Engineer: The target is TrpR YerC/YecD from Bacillota, and the site spans helices and adjoining loops. The binder is an antibody Fv.

Target: MGKKIRTEAVDHLFDGILSLKTKEECYLFFEDVCTINELLSLSQRFEVAKMLMDKRTYLDISEKTGASTATISRVNRSLNYGNDGYEMVFQRLEEQKKESKE

Starting binder: VH: EVQLLESGGGLVQPGGSLRLSCAASGFTFSEYIMSWVRQAPGKGLEWVSSIKPDGNVIYYADSVKGRFTISRDNSKNTLYLQMNSLRAEDTAVYYCARAVHGGNLRYSGMGVWGQGTTVTVSS VL: QAVLTQPASLSASPGASASLTCTLRSGVINRYISVYWYQQKPGSPPQYLLRYQSDSDKQQGSGVPSRFSGSKDASANAGILLISGLQSEDEADYYCMIRKDLLHVFGGGTKLTVL

Folding the sequences together gives this model.
């Protein structure tokens, strides 16, 4: 909780992540770096955040994603009081859907 | 009653510096996102920067990035804007603003506004 | 980078309705974007009117009459502020604002004249 996260090593990791160009490259890199459970946990939190932004109930989210109420509440806290990362990404993804269908 | 009172404006030469302050009262300052918004004479509103309750900066407008620093002191209920390398185009009324929904980033638009303080950058 | 465009001026008669548009260039006003509206009278700071994201996610500012309402026009890529039952005191500058890519972006403003 009180650990410093903005380190040179973490910056270097993000330089690596920003060099990835395709979804396949993301799979290759993250499958090497993460355990299966770590990656699935990240994807679960991402889906929970999307459903929270869509105003779905906790019951619906739990049934759809398998996330616990504690996980849903933690994601909701980050969505509302964190760093705006979920909203920024989901706004961009929503915009891309409209552009790609045109 | 929620009150925001800006101070520190004045006349300054290009390249100079000023520090603006915004004294807050009538609400729990430490729970709110705070912003600076400016308005050049005869022009519209331009967002400058916003800061979270914990003192972490949300972001800066491109026009001020690298020159301005937003900060807060929750023990003094005061918001600050340090302005360096001032340019003529920074001439404006600077408003302090409190977000509509506390610290909630999803609803971080400006809700309560101060009266403003005038900054004039001129030779 | 995002630019919000508003008509420079709009006139309407007392008792009529005014529809103020706020069009996003270089992006889409989609279901995740809230549109904020502000009123500013000469010599005064702006005042918050309302926020609209959807019919189930909106907020009226404190003391703002219900004749002020927000909406979106997807085909025009625009936020809309509707003012019904216009009164002389509604004569003011009106600004829209959105938050996109960590930035708050204001429109250029519309001067509403009530004749």
């Amino acid at each position: 909780m009180g650990k410093k996260i903005r380190t040179e090593a973490v910056d270097h990791l993000f330089d690596g992540i920003l060099s990835l160009k395709t979804k396949e490259e993301c799979y290759l890199f993250f499958e090497d770096v993460c355990t299966i459970n770590e990656l699935l946990s990240l994807s679960q939190r991402f889906e929970v955040a999307k459903m929270l932004m869509d105003k779905r109930t906790y019951l619906d989210i739990s049934e759809k994603t398998g996330a616990s109420t504690a996980t849903i509440s933690r994601v909701n806290r980050s969505l509302n009081y964190g760093n705006d990362g979920y909203e920024m990404v989901f706004q961009r993804l929503e915009e891309q859907k409209k552009e790609s269908k045109e | 009653e929620v009150q925001l009172l800006e101070s520190g404006g004045g006349l300054v030469q290009p390249g100079g510096s000023l520090r603006l302050s915004c004294a807050a009262s009538g609400f729990t300052f430490s729970e709110y996102i705070m912003s600076w918004v400016r308005q050049a004479p005869g022009k519209g509103l331009e967002w400058v920067s916003s800061i979270k309750p914990d003192g972490n900066v949300i972001y800066y407008a491109d026009s001020v990035k690298g020159r301005f620093t937003i900060s807060r002191d929750n023990s003094k209920n005061t918001l600050y804007l340090q302005m360096n390398s001032l340019r003529a185009e920074d001439t404006a009324v600077y408003y302090c603003a409190r977000a509509v929904h506390g610290g909630n980033l999803r609803y971080s638009g400006m809700g309560v506004w101060g009266q403003g303080t005038t900054v004039t950058v001129s030779s | 980078q995002a630019v919000l465009t508003q008509p420079a001026s709009l006139s309407a008669s007392p008792g009529a309705s005014a529809s103020l548009t706020c069009t996003l260039r270089s992006g889409v006003i989609n279901r995740y974007i809230s549109v904020y509206w502000y009123q500013q009278k000469p010599g005064s700071p702006p005042q918050y009117l309302l926020r609209y994201q959807s019919d189930s996610d909106k907020q009226q500012g404190s003391g703002v009459p219900s004749r002020f309402s927000g909406s979106k026009d997807a085909s025009a890529n625009a936020g809309i502020l509707l003012i019904s039952g216009l009164q002389s005191e509604d004569e003011a500058d009106y600004y829209c604002m959105i938050r996109k890519d960590l930035l708050h972006v204001f429109g250029g403003g519309t001067k509403l004249t009530v004749l």

Analyst: All structures and binding effects here are computed predictions, not laboratory measurements. H: and L: mark the binder's heavy and light chains, each numbered sequentially; unprefixed residues are the target's. Each variant is compared with the reference, the best design so far.

Engineer: What happens to affinity with leucine in place of H:Gly103, phenylalanine in place of H:Asn104, arginine in place of L:Tyr32 and glutamine in place of L:Ile33?

Analyst: Predicted affinity falls sharply, and no reliable pose emerges. In the reference, L:Tyr32 lies against Met53 and Phe90, a greasy patch that probably suits arginine poorly, though any of the four changes could contribute.

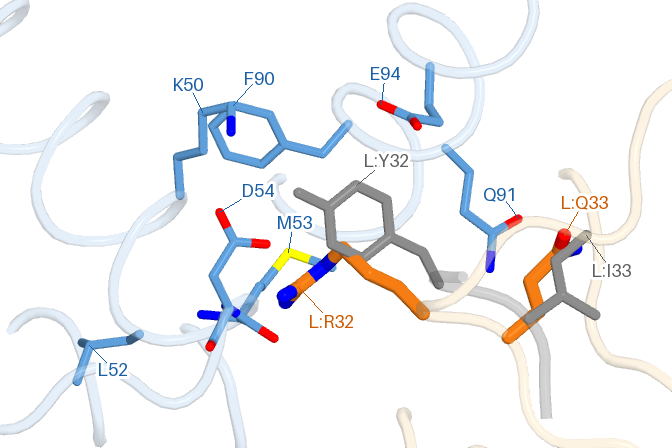
Arginine in place of L:Tyr32 and glutamine in place of L:Ile33, overlaid on the reference pose, with old side chains gray, new ones orange and target residues including Met53, Phe90 and Gln91 blue. Each close-up shows one of several predicted models, with close polar atoms joined by dashes; the text follows the consensus of the predictions, so the two can differ.

Engineer: True or false: arginine in place of H:Asn104 and alanine in place of L:Asp101 would boost affinity.

Analyst: False; predicted affinity drops steeply. H:Asn104 normally rests on Asn80 and Tyr81, and L:Asp101 forms a salt bridge with Arg92 that alanine cannot make. The new pose is uncertain.

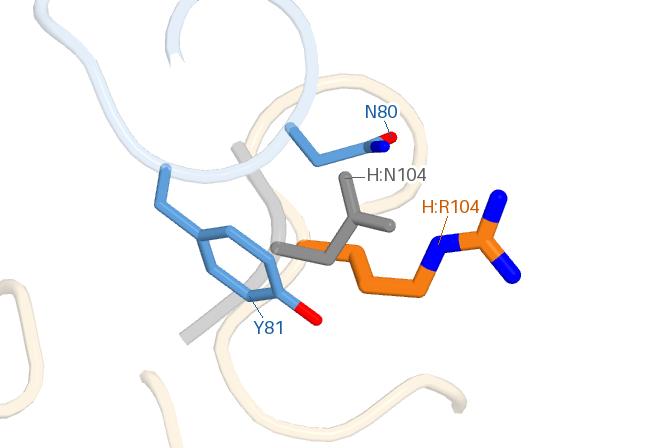
Arginine in place of H:Asn104, near Asn80 and Tyr81.

Engineer: Is binding lost with serine in place of L:Gly27 and asparagine in place of L:Arg99?

Analyst: No, it's predicted to be preserved. The arginine's salt bridges to Asp84 and Glu87 disappear, but the serine hydrogen-bonds to Glu95, while H:Lys52 and H:Tyr59 engage Asp84, perhaps compensating.

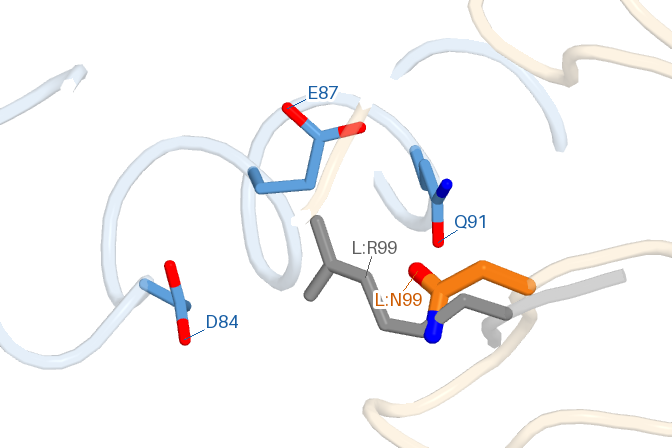
Asparagine in place of L:Arg99, near Asp84, Glu87 and Gln91.

Engineer: What happens with asparagine in place of H:Arg106 and arginine in place of L:Asn30?

Analyst: Modelled affinity falls a long way. H:Arg106 normally sits against Leu79 and Asn80, and L:Asn30 against Glu94. Without a dependable new pose, the cause stays open.

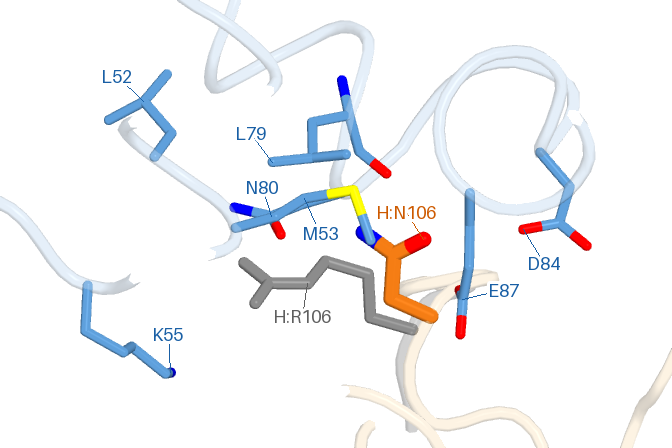
Asparagine in place of H:Arg106, overlaid on the reference pose near Lys55, Leu79 and Asn80.

Engineer: True or false: lysine in place of H:Arg106 and histidine in place of L:Leu102 would boost affinity.

Analyst: False; predicted affinity stays level. Lysine keeps the positive charge but gives up packing against Leu79 and Asn80. Histidine covers Asp84 and Met88, as leucine does.

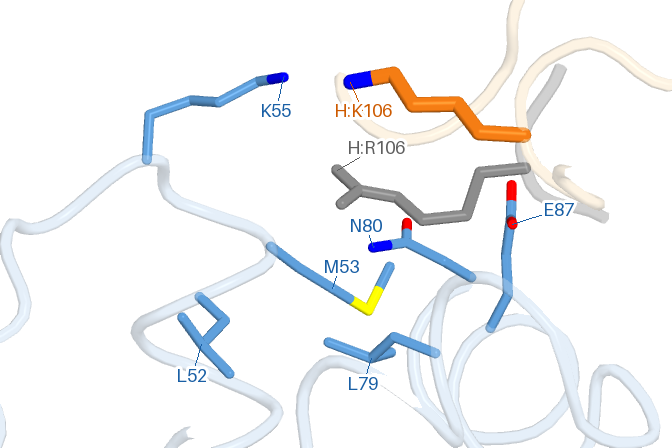
Lysine in place of H:Arg106, near Lys55, Leu79 and Asn80.

Engineer: Is binding lost with valine in place of H:Leu105, tyrosine in place of L:Asn30, phenylalanine in place of L:Arg31 and lysine in place of L:Arg99?

Analyst: No, it's expected to hold. Valine retains the backbone hydrogen bond to Asn80, and lysine the bridge to Asp84. Phenylalanine forfeits bridges to Asp54 and Glu94 but removes a positive charge near Lys50 and Lys97, possibly an even trade.

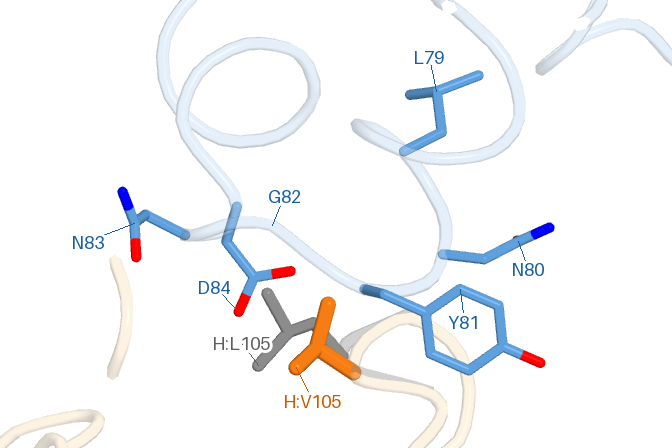
Valine in place of H:Leu105, near Asn80, Tyr81 and Asp84.

Engineer: What happens with histidine in place of both H:Asn104 and L:Arg31, tyrosine in place of L:Val28 and tryptophan in place of L:Tyr32?

Analyst: Predicted affinity falls. Tryptophan still meets Met53 and Phe90 but lacks tyrosine's hydrogen bond to Asp54. L:Arg31's salt bridges and L:Val28's backbone bond to Glu95 also go, so several polar losses may add up.

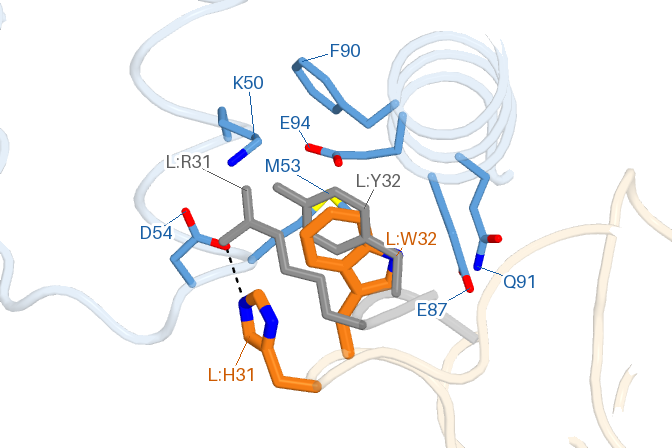
Tryptophan in place of L:Tyr32 and histidine in place of L:Arg31, near Met53, Asp54 and Phe90.

Engineer: True or false: serine in place of H:Asn104, histidine in place of both L:Arg31 and L:Tyr32, and lysine in place of L:Arg99 would boost affinity.

Analyst: False; computed affinity goes down. Serine hydrogen-bonds to Asn80 and lysine keeps both salt bridges. Neither histidine holds Asp54, which may explain the decline.

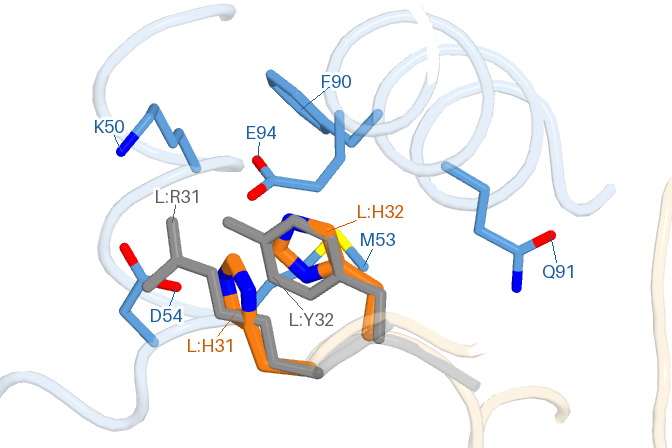
Histidine in place of both L:Arg31 and L:Tyr32, near Asp54, Phe90 and Glu94.

Engineer: Is binding lost with arginine in place of H:Lys52 and threonine in place of L:Ser26?

Analyst: No, a gain is predicted, and this becomes the reference. Arginine trades a hydrogen bond to Asn83 for a salt bridge to Asp84, while H:Tyr59 bonds to both. Threonine makes no lasting contact, so the gain plausibly arises at that target loop.

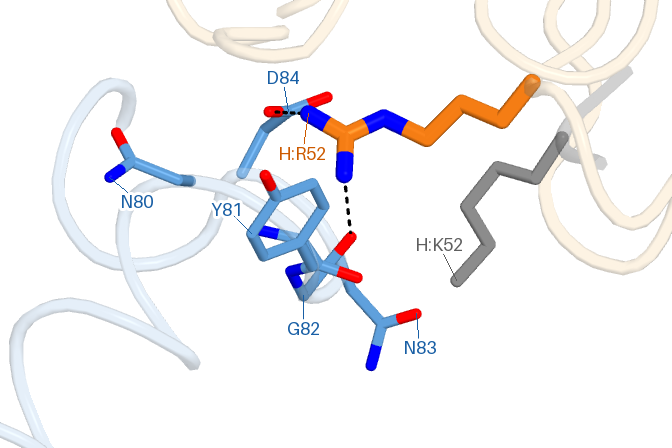
Arginine in place of H:Lys52, near Gly82, Asn83 and Asp84.

Engineer: What happens with phenylalanine in place of H:Arg106, tyrosine in place of both L:Thr26 and L:Val28, and threonine in place of L:Asp101?

Analyst: Predicted affinity plunges, leaving no trustworthy pose. Threonine lacks the charge that pairs with Arg92, and three new rings may be hard to accommodate.

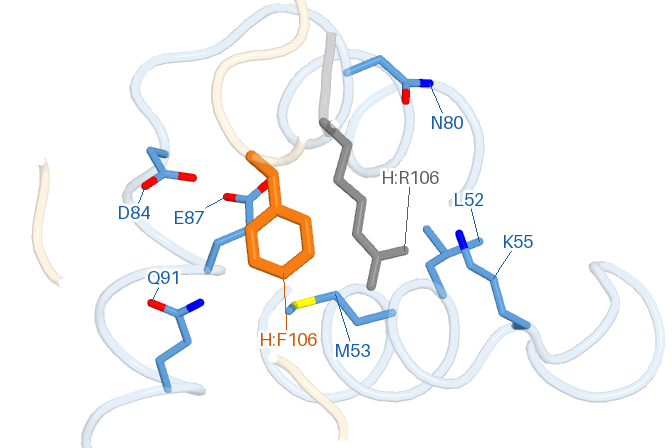
Phenylalanine in place of H:Arg106, near Leu52, Lys55 and Asn80.

Engineer: True or false: isoleucine in place of H:Arg52, lysine in place of H:Tyr107, methionine in place of L:Arg99 and phenylalanine in place of L:Leu102 would boost affinity.

Analyst: False; modelled affinity drops heavily. Phenylalanine keeps leucine's contacts, but both salt bridges to Asp84 vanish, as does the one to Glu87. The new lysine replaces a hydrogen bond to Lys55 with likely repulsion.

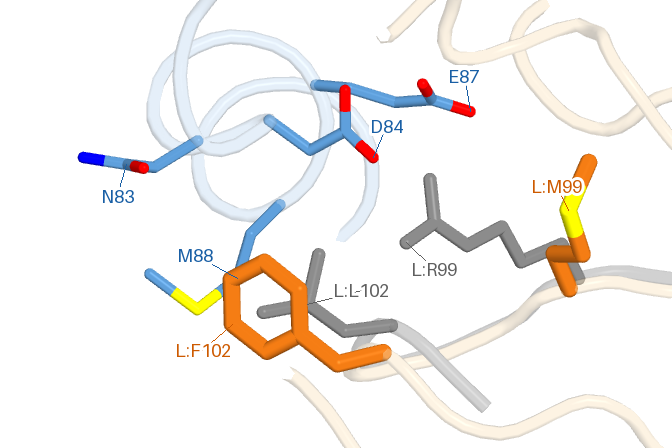
Phenylalanine in place of L:Leu102 and methionine in place of L:Arg99, near Asp84, Glu87 and Met88.

Engineer: Is binding lost with glycine in place of H:Tyr59 and asparagine in place of L:Asp57?

Analyst: Yes, predicted binding declines severely, with the pose unresolved. Glycine cannot supply tyrosine's hydrogen bonds to Asp84 and the Asn83 backbone, and asparagine removes a negative charge beside Lys55. Either could matter.

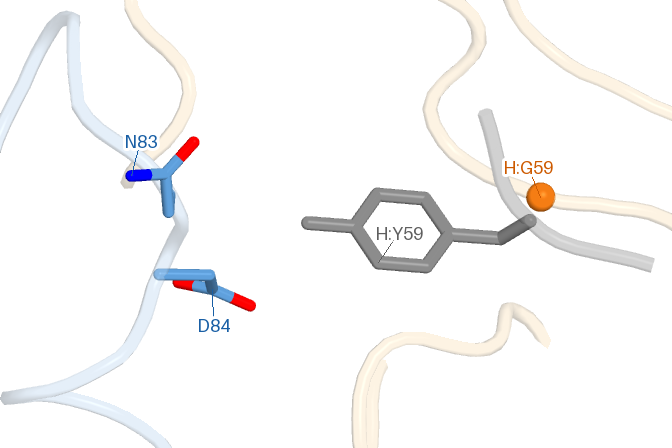
Glycine in place of H:Tyr59, near Asn83 and Asp84.

Engineer: What happens with lysine in place of L:Tyr32 and tyrosine in place of L:Lys100?

Analyst: Expected affinity falls sharply. No pose is convincing, but the exchange plausibly mismatches both spots, putting charge by Met53 and Phe90 while removing Glu95's salt-bridge partner.

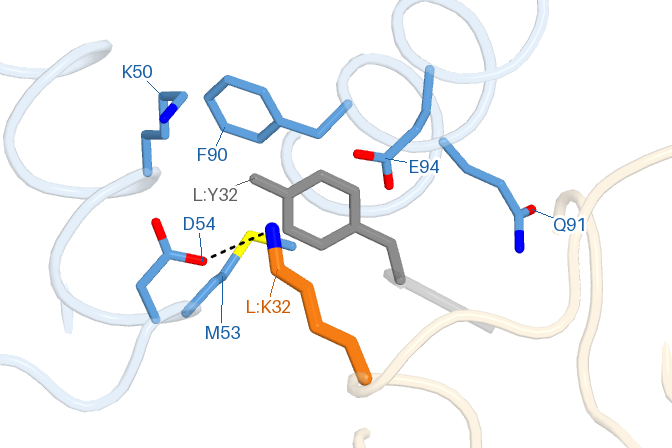
Lysine in place of L:Tyr32, near Met53, Asp54 and Phe90.

Engineer: True or false: isoleucine in place of H:Arg106 and threonine in place of L:Lys100 would boost affinity.

Analyst: False; predicted affinity is far lower, and the pose is unclear. Any relief from removing a positive charge near Lys55 seems outweighed, perhaps by losing the Glu95 bridge.

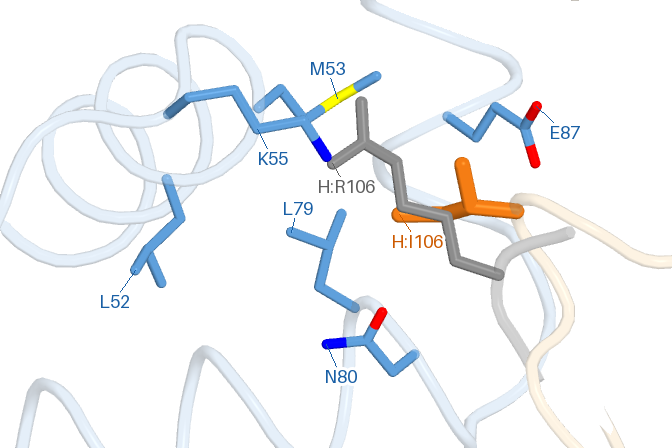
Isoleucine in place of H:Arg106, near Lys55, Leu79 and Asn80.

Engineer: Is binding lost with lysine in place of H:Arg52 and arginine in place of H:Leu105?

Analyst: No, it's predicted to improve, and both changes enter the reference. Lysine holds Gly82 and Asp84 just as arginine does. H:Arg105 only grazes Asn80, giving up leucine's packing, so local contacts don't explain the gain. Elsewhere, L:Asp57 regains a bridge to Lys55.

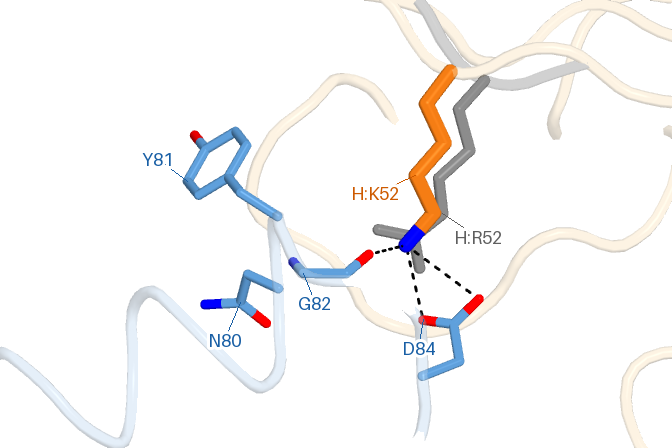
Lysine in place of H:Arg52, near Gly82 and Asp84.

Engineer: What happens with methionine in place of H:Asn104, leucine in place of L:Ile29, arginine in place of L:Leu102 and lysine in place of L:Leu103?

Analyst: Computed affinity falls. Methionine rests on Asn80 and Tyr81 without H:Asn104's backbone hydrogen bonds. Yet L:Leu29 and L:Arg102 add bonds to Lys98 and Asn83 respectively, and lysine makes no stable contact, so the cause is unclear.

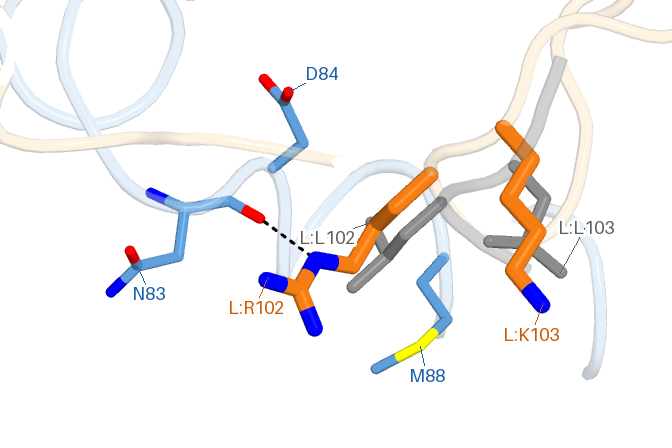
Arginine in place of L:Leu102 and lysine in place of L:Leu103, with Asn83, Asp84 and Met88.

Engineer: True or false: aspartate in place of H:His101, leucine in place of H:Arg105, histidine in place of H:Ser108 and threonine in place of L:Val28 would boost affinity.

Analyst: True, predicted affinity goes up, and all four are kept. Leucine again nestles against Asn80 and Tyr81, and H:Lys52 gains a bond to the Asn80 backbone. Threonine preserves the backbone bond to Glu95, histidine brushes Asp84, and aspartate has no persistent contact. L:Tyr32 loses its Asp54 bond, so that bond appears dispensable. No single change can take the credit.

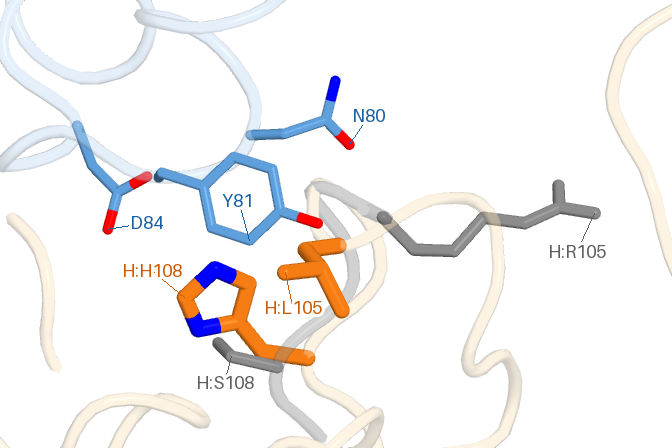
Leucine in place of H:Arg105 and histidine in place of H:Ser108, near Asn80, Tyr81 and Asp84.

Engineer: Which design is best overall?

Analyst: That last variant, predicted to bind far better than the start. Its net changes are H:Asp101, H:His108, L:Thr26 and L:Thr28.

Final binder: VH: EVQLLESGGGLVQPGGSLRLSCAASGFTFSEYIMSWVRQAPGKGLEWVSSIKPDGNVIYYADSVKGRFTISRDNSKNTLYLQMNSLRAEDTAVYYCARAVDGGNLRYHGMGVWGQGTTVTVSS VL: QAVLTQPASLSASPGASASLTCTLRTGTINRYISVYWYQQKPGSPPQYLLRYQSDSDKQQGSGVPSRFSGSKDASANAGILLISGLQSEDEADYYCMIRKDLLHVFGGGTKLTVL

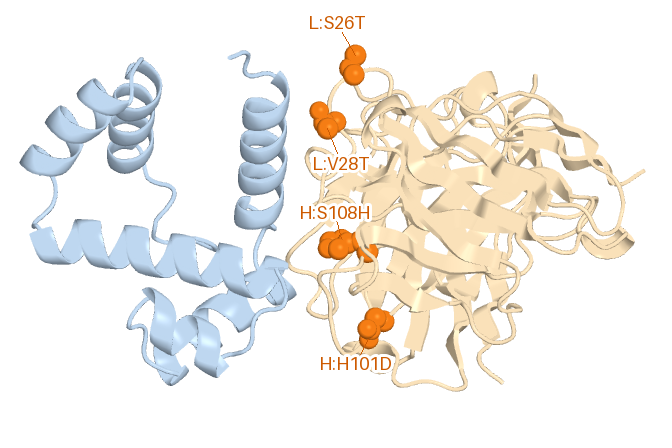
The final complex, with the target pale blue, the binder pale orange and side chains that differ from the start as orange spheres.

Engineer: What does this target want from a binder?

Analyst: The predictions favor L:Tyr32 on the Met53 and Phe90 patch, with complementary charges across the site: L:Arg31 for Asp54 and Glu94, L:Asp57 for Lys55, L:Arg99 for Asp84 and Glu87, L:Lys100 for Glu95, and L:Asp101 for Arg92. From Asn80 to Asp84, they favor a positive side chain like H:Lys52, hydrogen bonds from H:Tyr59 and, less strictly, packing from H:Leu105. Lysine appears tolerable in place of H:Arg106 or L:Arg99.

They argue against replacing L:Tyr32 or H:Tyr59, neutralizing H:Arg106, L:Lys100 or L:Asp101, or removing both positive partners of Asp84 together. Each warning is an inference from variants carrying several changes.